Researcher: What is the target, and where is its site?

Modeller: It is a bacterial protein containing a PTS EIIB type-4 domain. The site consists of helices and neighbouring loops. Every verdict on binding, like every structure here, is computed rather than measured.

Researcher: The target sequence is: MQQYLCCIRDTVCTTQGMMDLRLVRVDDRFIHGQILEAWIPYLGADGVVIINDRLSSDEFQKSIMEMALPDRIAFKVSSVDDAPKLKDNGLFKDKKVLIIVSSLMDAFNIYNRGITFNRLNIGNLKVHNGSYQLSFSVWVDSKDIEIIKSLMAEGVYVAVQSVPREREINVGDILEMIKL

The starting nanobody, numbered sequentially along its chain, is: EVQLVESGGGLVQAGGSLRLFCAASGFLFDFLPMAWLRQAPGKRREWVADIDSNGNTDYADSVKDRFTISRDNAKNTVSLQMNSLKPEDTAIYFCARLRPASIFVNSPSRYEVVYWGQGTQVTVSS

Predicted complex (target, then binder):
């Protein structure tokens, strides 16, 4: 039948009991000082989700990460395939959530599984043999550039920013400057 | 830059067949659900068929059993085989990139249309 949303963006149609997605961040270091001391306070986050297939089955690493978070923060590690189940997860009901992925491909995959967002923060990403540096801490390859362009074409604001007090730099402007 | 280029349209007599093609670019095609839409003169754009990344298909009732959507991920193409064409099939046919509806909203549809191509005209004469 008809193939459209009841609203253009999810910010209008959010219903009671759903999570409040504050940011999706690409950060291949997962939980560290920038997250704990800057992003969590800045976002007012009381939930953190890591979406990563390898970590979702690593109980030891999950325990270490959970211990690093303040007790008030709801925490889960999910696989990409299971990420849509976050909709029904009572742990995040009415929580202000930060989602962390370790790659642009994972950000793309969760987006195309219905975890849509209007902004993507790239904080730390060093793709092995990446040819393009977008910031001091962000190196990407040509596949990543294609992903960024695809997300931007859908209206996603893609930016590099290590911590909230630093200037946010639009990746679209960087790509124009380096003629990509 | 994502581009969708439709081809294969033309004039055909009722009862005839036509095959439409849609060319897409980039490695991301394999991951994306795709659709054919159409717009008849004086009517709004309507969904015709869709195909997900795994090859699962769905069709509008008006074209079911007459039209077949398919994809070739090696060639980054989506096709629409149209058989037993009727004058009411006359329309501009658009290839469209889809995305799943957001899990954060109540949606009557599984998919949203993200964008579509310039379209190709199909005219079915009686």
């Amino acid at each position: 039948m008809q193939q459209y949303l009841c609203c253009i963006r999810d910010t209008v149609c959010t219903t009671q009991g759903m999570m409040d997605l504050r940011l999706v961040r690409v950060d291949d270091r997962f939980i560290h000082g920038q997250i704990l001391e800057a992003w969590i306070p800045y976002l007012g986050a009381d939930g953190v989700v890591i979406i990563n297939d390898r970590l979702s089955s690593d109980e030891f690493q999950k325990s270490i990460m959970e211990m690093a978070l303040p007790d008030r923060i709801a925490f889960k590690v999910s696989s990409v395939d299971d990420a849509p189940k976050l909709k029904d997860n009572g742990l995040f009901k009415d929580k202000k959530v930060l989602i962390i992925v370790s790659s642009l491909m994972d950000a793309f995959n969760i987006y195309n599984r219905g975890i849509t967002f209007n902004r993507l923060n790239i904080g730390n990403l060093k793709v092995h043999n990446g040819s393009y540096q977008l910031s001091f801490s962000v190196w990407v390859d040509s596949k990543d550039i294609e992903i960024i362009k695809s997300l931007m074409a859908e209206g996603v604001y893609v930016a590099v920013q290590s911590v909230p007090r630093e200037r946010e730099i639009n990746v679209g402007d960087i790509l124009e400057m380096i003629k990509l | 830059e994502v581009q969708l280029v439709e081809s294969g349209g033309g004039l055909v007599q009722a009862g005839g067949s036509l095959r439409l093609f849609c060319a897409a670019s980039g490695f991301l095609f394999d991951f994306l659900p795709m659709a054919w839409l159409r717009q008849a003169p004086g009517k709004r754009r309507e969904w015709v068929a869709d195909i997900d990344s795994n090859g699962n298909t769905d069709y509008a009732d008006s074209v079911k059993d007459r039209f077949t959507i398919s994809r070739d991920n090696a060639k980054n193409t989506v096709s629409l085989q149209m058989n037993s064409l009727k004058p009411e099939d006359t329309a501009i046919y658009f290839c469209a990139r889809l995305r799943p509806a957001s899990i954060f909203v109540n949606s009557p549809s599984r998919y949203e249309v993200v964008y579509w191509g310039q379209g190709t005209q199909v005219t079915v004469s009686s």

Would Arg99His + Phe104Tyr + Val105Leu + Ser107Asp, in CDR3, hurt its grip?

Modeller: The start has no reliable pose, so the old contacts are unknown. Yes, predicted binding weakens. The variant cannot be placed either, and no single replacement can be blamed.

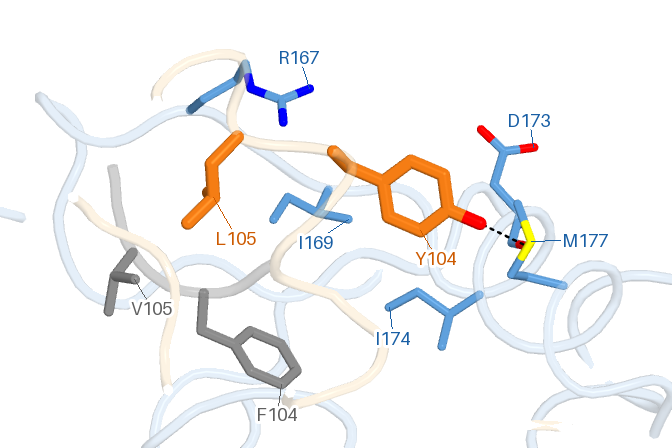
Phe104Tyr and Val105Leu near target Arg167, Ile169 and Met177, with old side chains gray (overlaid on the new pose), new ones orange and target residues blue. These views use one predicted model apiece and draw its polar contacts as dashes; the text counts only contacts that most of the models share.

Researcher: How would you categorise Leu28His, in CDR1?

Modeller: As affinity-neutral in the predictions. The pose stays uncertain, and the start remains the working design.

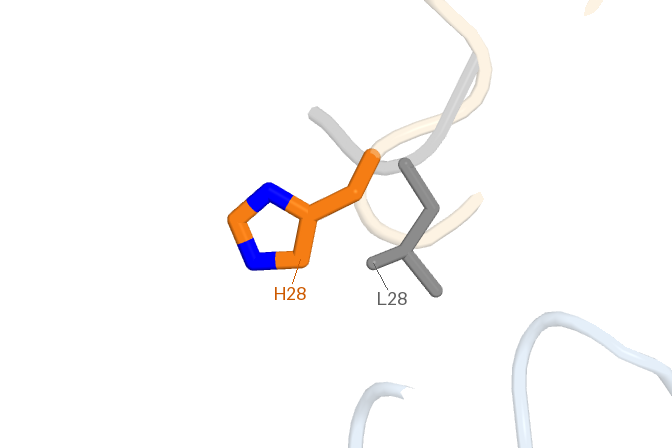
Leu28His, with no target residue close enough to draw.

Researcher: Is Ile103Ser, in CDR3, expected to increase affinity?

Modeller: No, a decrease is expected. Losing hydrophobic bulk may matter, though no dependable pose supports that.

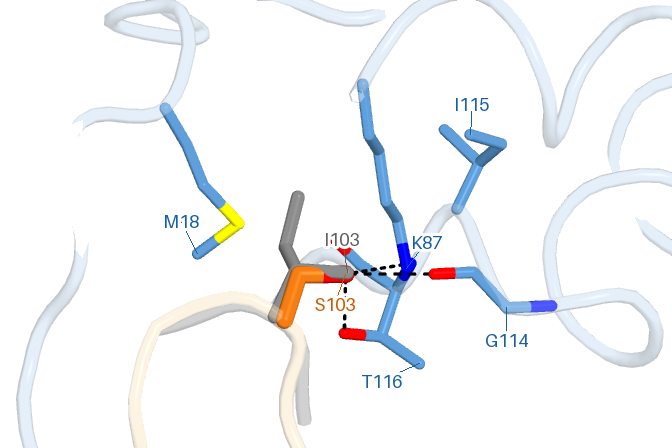
Ile103Ser near target Met18, Lys87 and Gly114.

Researcher: Would Arg97His, also in CDR3, loosen the hold?

Modeller: No, modelled binding holds steady, with no trustworthy contacts to explain why. Arginine stays.

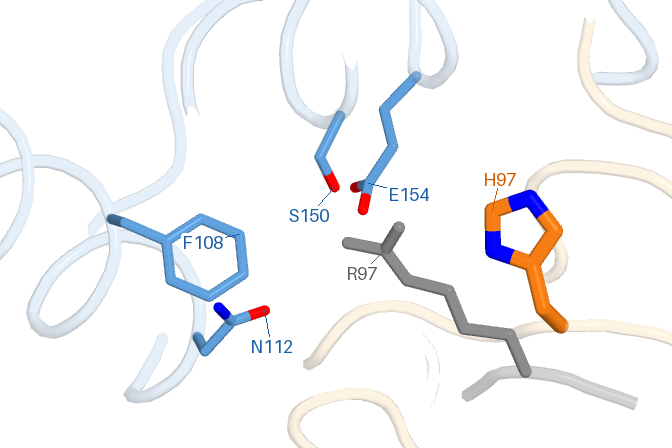
Arg97His near target Phe108, Asn112 and Glu154.

Researcher: Which category fits Ile103Tyr?

Modeller: Predicted affinity-reducing, again without a settled pose. Since serine also loses, this position may prefer a medium-sized aliphatic side chain.

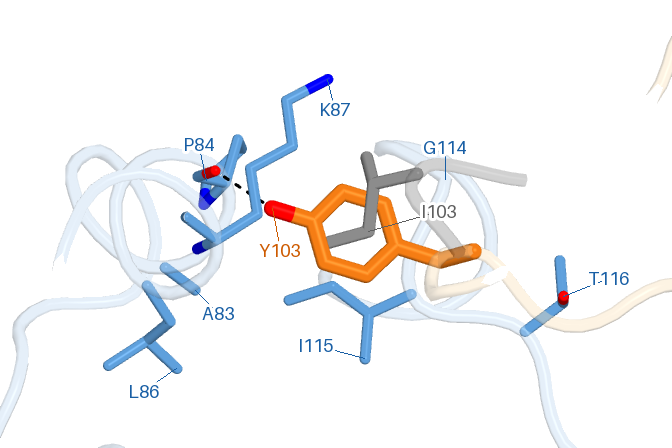
Ile103Tyr near target Pro84, Lys87 and Gly114.

Researcher: Should Arg97Lys + Val105Ile + Tyr111Asn + Val114Ile, all in the binder's CDR3, raise affinity?

Modeller: No, it is expected to fall. The pose is unresolved, and the individual effects cannot be separated.

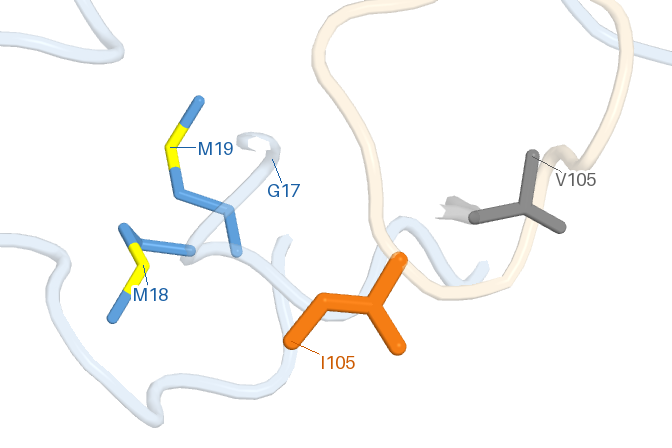
Val105Ile near target Gly17, Met18 and Met19.

Researcher: Would Ser102Arg, in the same loop, hurt binding?

Modeller: Yes, weaker binding is predicted. A long, charged side chain may fit poorly here, but the contacts are too uncertain to tell.

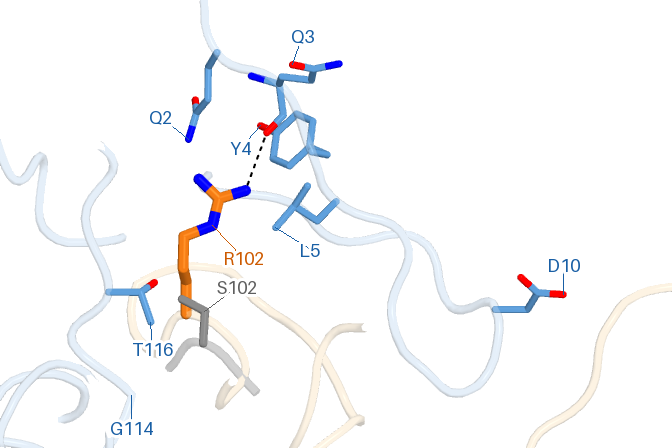
Ser102Arg near target Tyr4, Asp10 and Thr116.

Researcher: How does Ser102Asn classify?

Modeller: As predicted affinity-neutral, so serine stays. The pose remains doubtful, but a compact polar residue seems better tolerated than arginine.

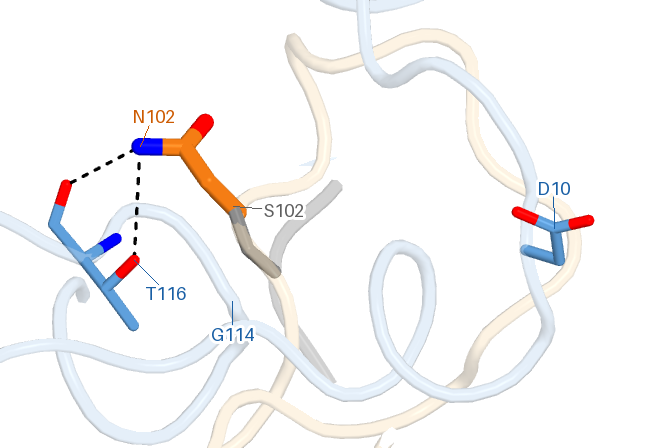
Ser102Asn near target Asp10, Gly114 and Thr116.

Researcher: Is Pro100Gly, in CDR3, expected to increase affinity?

Modeller: Yes, a large increase is expected, and this becomes the working design. The nanobody now has a credible pose, with Gly100 hydrogen-bonding backbone to backbone with target Asn112. Proline restricts the backbone and lacks an amide hydrogen, so removing it plausibly allows that pairing.

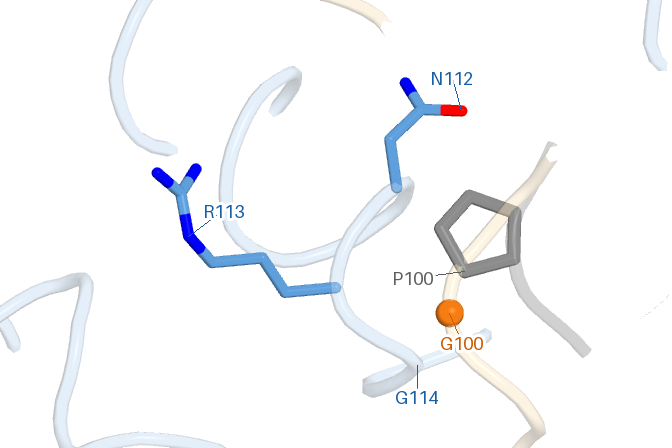
Pro100Gly near target Asn112, Arg113 and Gly114.

Researcher: Would Asp58Asn, in CDR2, weaken the grip?

Modeller: Asp58 forms a salt bridge with target Arg9. Predicted binding holds steady after the replacement. Asn58 has no lasting contact, and binder Arg44 ends up near the similarly charged target Arg9, so the bridge appears dispensable. The working design keeps aspartate.

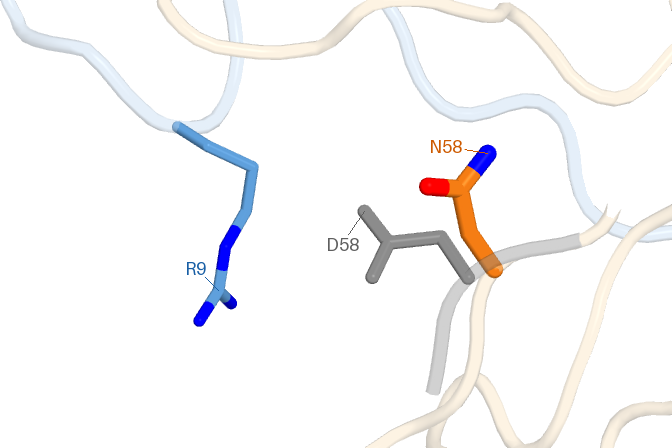
Asp58Asn near target Arg9.

Researcher: How would you categorise Ser53Ile, also in CDR2?

Modeller: Ser53 makes no consistent contact. The replacement is predicted to be affinity-enhancing and is kept. Ile53 only grazes target Arg113, which hardly explains the gain.

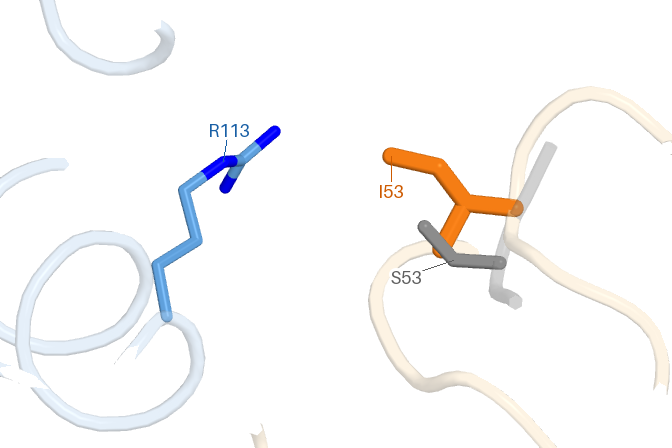
Ser53Ile near target Arg113.

Researcher: Should Arg99Lys, in CDR3, increase affinity?

Modeller: Arg99 lies against target Tyr111 and Asn112, hydrogen-bonds to that tyrosine and forms a salt bridge with target Glu154. With lysine, a large decrease is expected. It loses the bridge while keeping the other contacts. The pose shifts, bringing binder Trp47 against target Ile8 and Arg9 and pairing binder Asp50 with that arginine, without making up the loss. Positive charge alone seems insufficient; arginine's reach and broad guanidinium group probably matter.

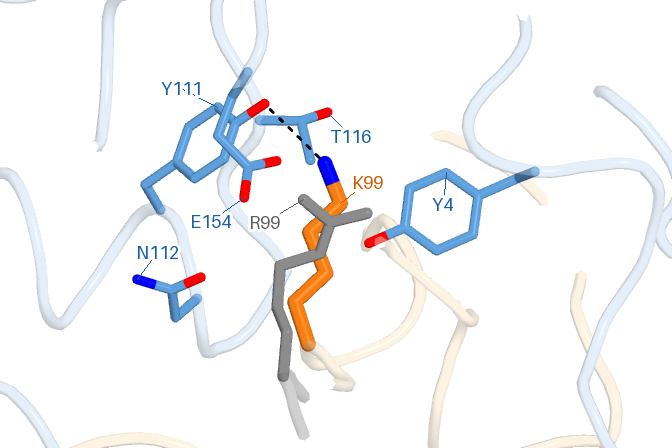
Arg99Lys near target Tyr111, Asn112 and Glu154.

Researcher: Would Arg99Pro, replacing that same bridging arginine, hurt the grip?

Modeller: Yes, modelled binding is far weaker, and the nanobody can no longer be placed reliably. Proline cannot form the bridge and may also distort the loop. Arg99 stays.

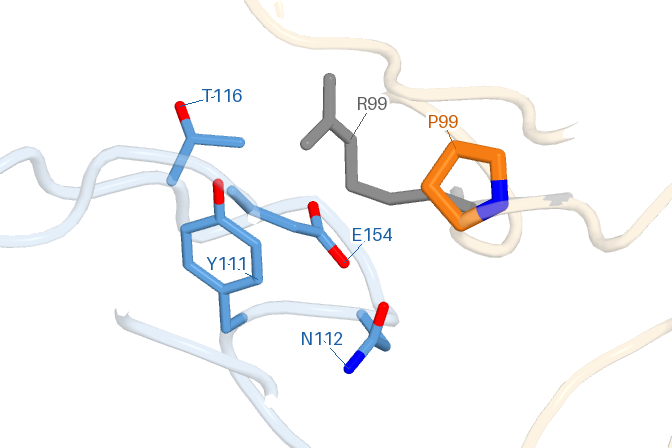
Arg99Pro overlaid on the earlier pose, near target Tyr111, Asn112 and Glu154.

Researcher: Which category fits Phe27Gln, in CDR1?

Modeller: Phe27 rests against target Met105, Lys143, Glu146 and Ile147. The replacement is computed to be affinity-enhancing and joins the working design. Gln27 still lies against target Lys143 and Glu146, and adds hydrogen bonds to target Ser142 and Glu146, including a backbone bond with the latter. A polar amide probably suits this charged helical surface better than a ring. The pose also shifts: binder Val114 meets target Glu154, while binder Leu32 leaves target Asn112.

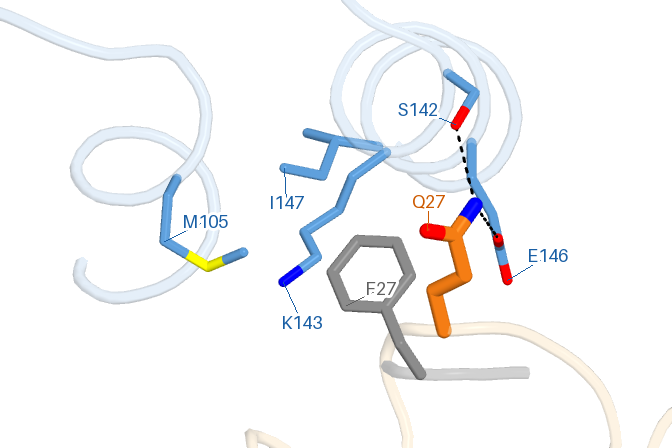
Phe27Gln near target Ser142, Lys143 and Glu146.

Researcher: Is Gly26Ala + Asp50Ala + Gly100Ile + Asn106Trp, spanning all three CDRs, expected to raise affinity?

Modeller: Gly26 brushes target Glu146, Gly100 has its backbone bond with target Asn112, and Asp50 and Asn106 have no stable contacts. A large decrease is expected, so the variant is dropped. Ile100 keeps the bond and leans on target Arg113, Trp106 meets target Cys6, and neither alanine engages. The pose shifts, costing binder Gln27 its bond to target Ser142, its packing with Lys143 and its backbone bond with Glu146. That may explain the loss, but no replacement is isolated as its cause.

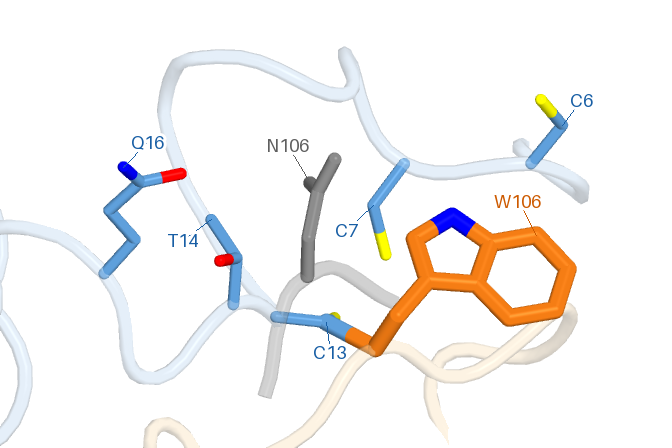
Asn106Trp near target Cys6, Cys7 and Cys13.

Researcher: Would Phe31Tyr + Gly100His + Val105Thr + Arg110Lys, in CDR1 and CDR3, hurt binding?

Modeller: Phe31 sits against target Met105 and Phe108, Gly100 bonds to target Asn112, Val105 skims target Tyr4, and Arg110 has no regular partner. Predicted binding improves, and all four are kept. Tyr31 retains target Met105, gives up Phe108 and hydrogen-bonds to Lys143. His100 preserves the backbone bond while nestling against target Asn112 and Arg113. Thr105 and Lys110 make no persistent contact. The tyrosine hydroxyl and histidine packing are plausible contributors, though neither can be credited alone.

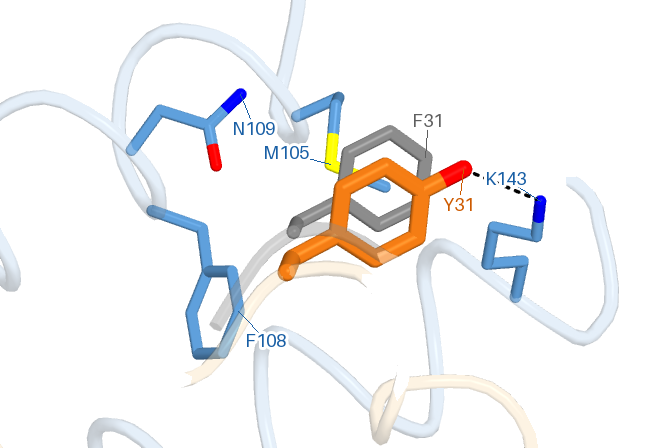
Phe31Tyr near target Met105, Phe108 and Lys143.

Researcher: Which design ranks best overall?

Modeller: That last variant, which differs from the start by Phe27Gln + Phe31Tyr + Ser53Ile + Pro100His + Val105Thr + Arg110Lys. It is predicted to bind far better, with a confidently modelled interface.

Its sequence is: EVQLVESGGGLVQAGGSLRLFCAASGQLFDYLPMAWLRQAPGKRREWVADIDINGNTDYADSVKDRFTISRDNAKNTVSLQMNSLKPEDTAIYFCARLRHASIFTNSPSKYEVVYWGQGTQVTVSS

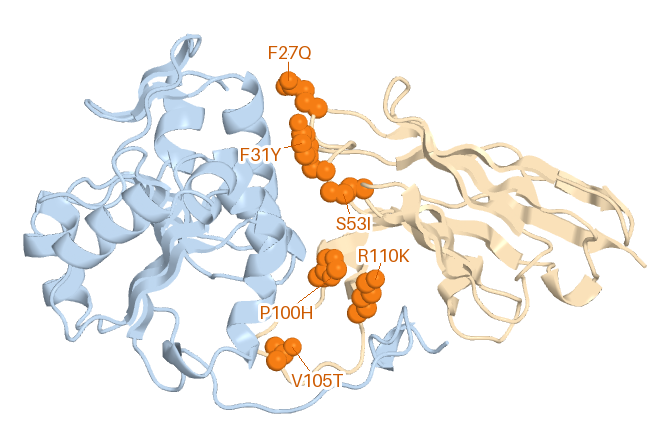
The whole final complex, with the target pale blue, the binder pale orange and side chains that differ from the start as orange spheres.

Researcher: What does this target want from a binder?

Modeller: The predictions favor an interface carried by CDR3 and CDR1. In CDR3, Arg97 and Arg99 both form salt bridges with target Glu154. Arginine matters especially at 99, whereas histidine at 97 is neutral in the starting design. Position 100 needs a backbone able to pair with target Asn112, as with glycine or histidine. Small, polar Ser102 bonds to target Thr116. Aliphatic Ile103 fits against target Pro84 and Lys87 and pairs with the Gly114 backbone, while binder Phe104 covers the hydrophobic target residues Met18, Met19, Leu21 and Ile115.

In CDR1, they favor hydrogen-bonding side chains at 27 and possibly 31, facing target Glu146 and Lys143, with binder Leu28 and Leu32 against target Phe108. Isoleucine is also preferred to serine at CDR2 position 53. They argue against proline at binder position 99 or 100, lysine at 99, arginine at 102, and serine or tyrosine at 103.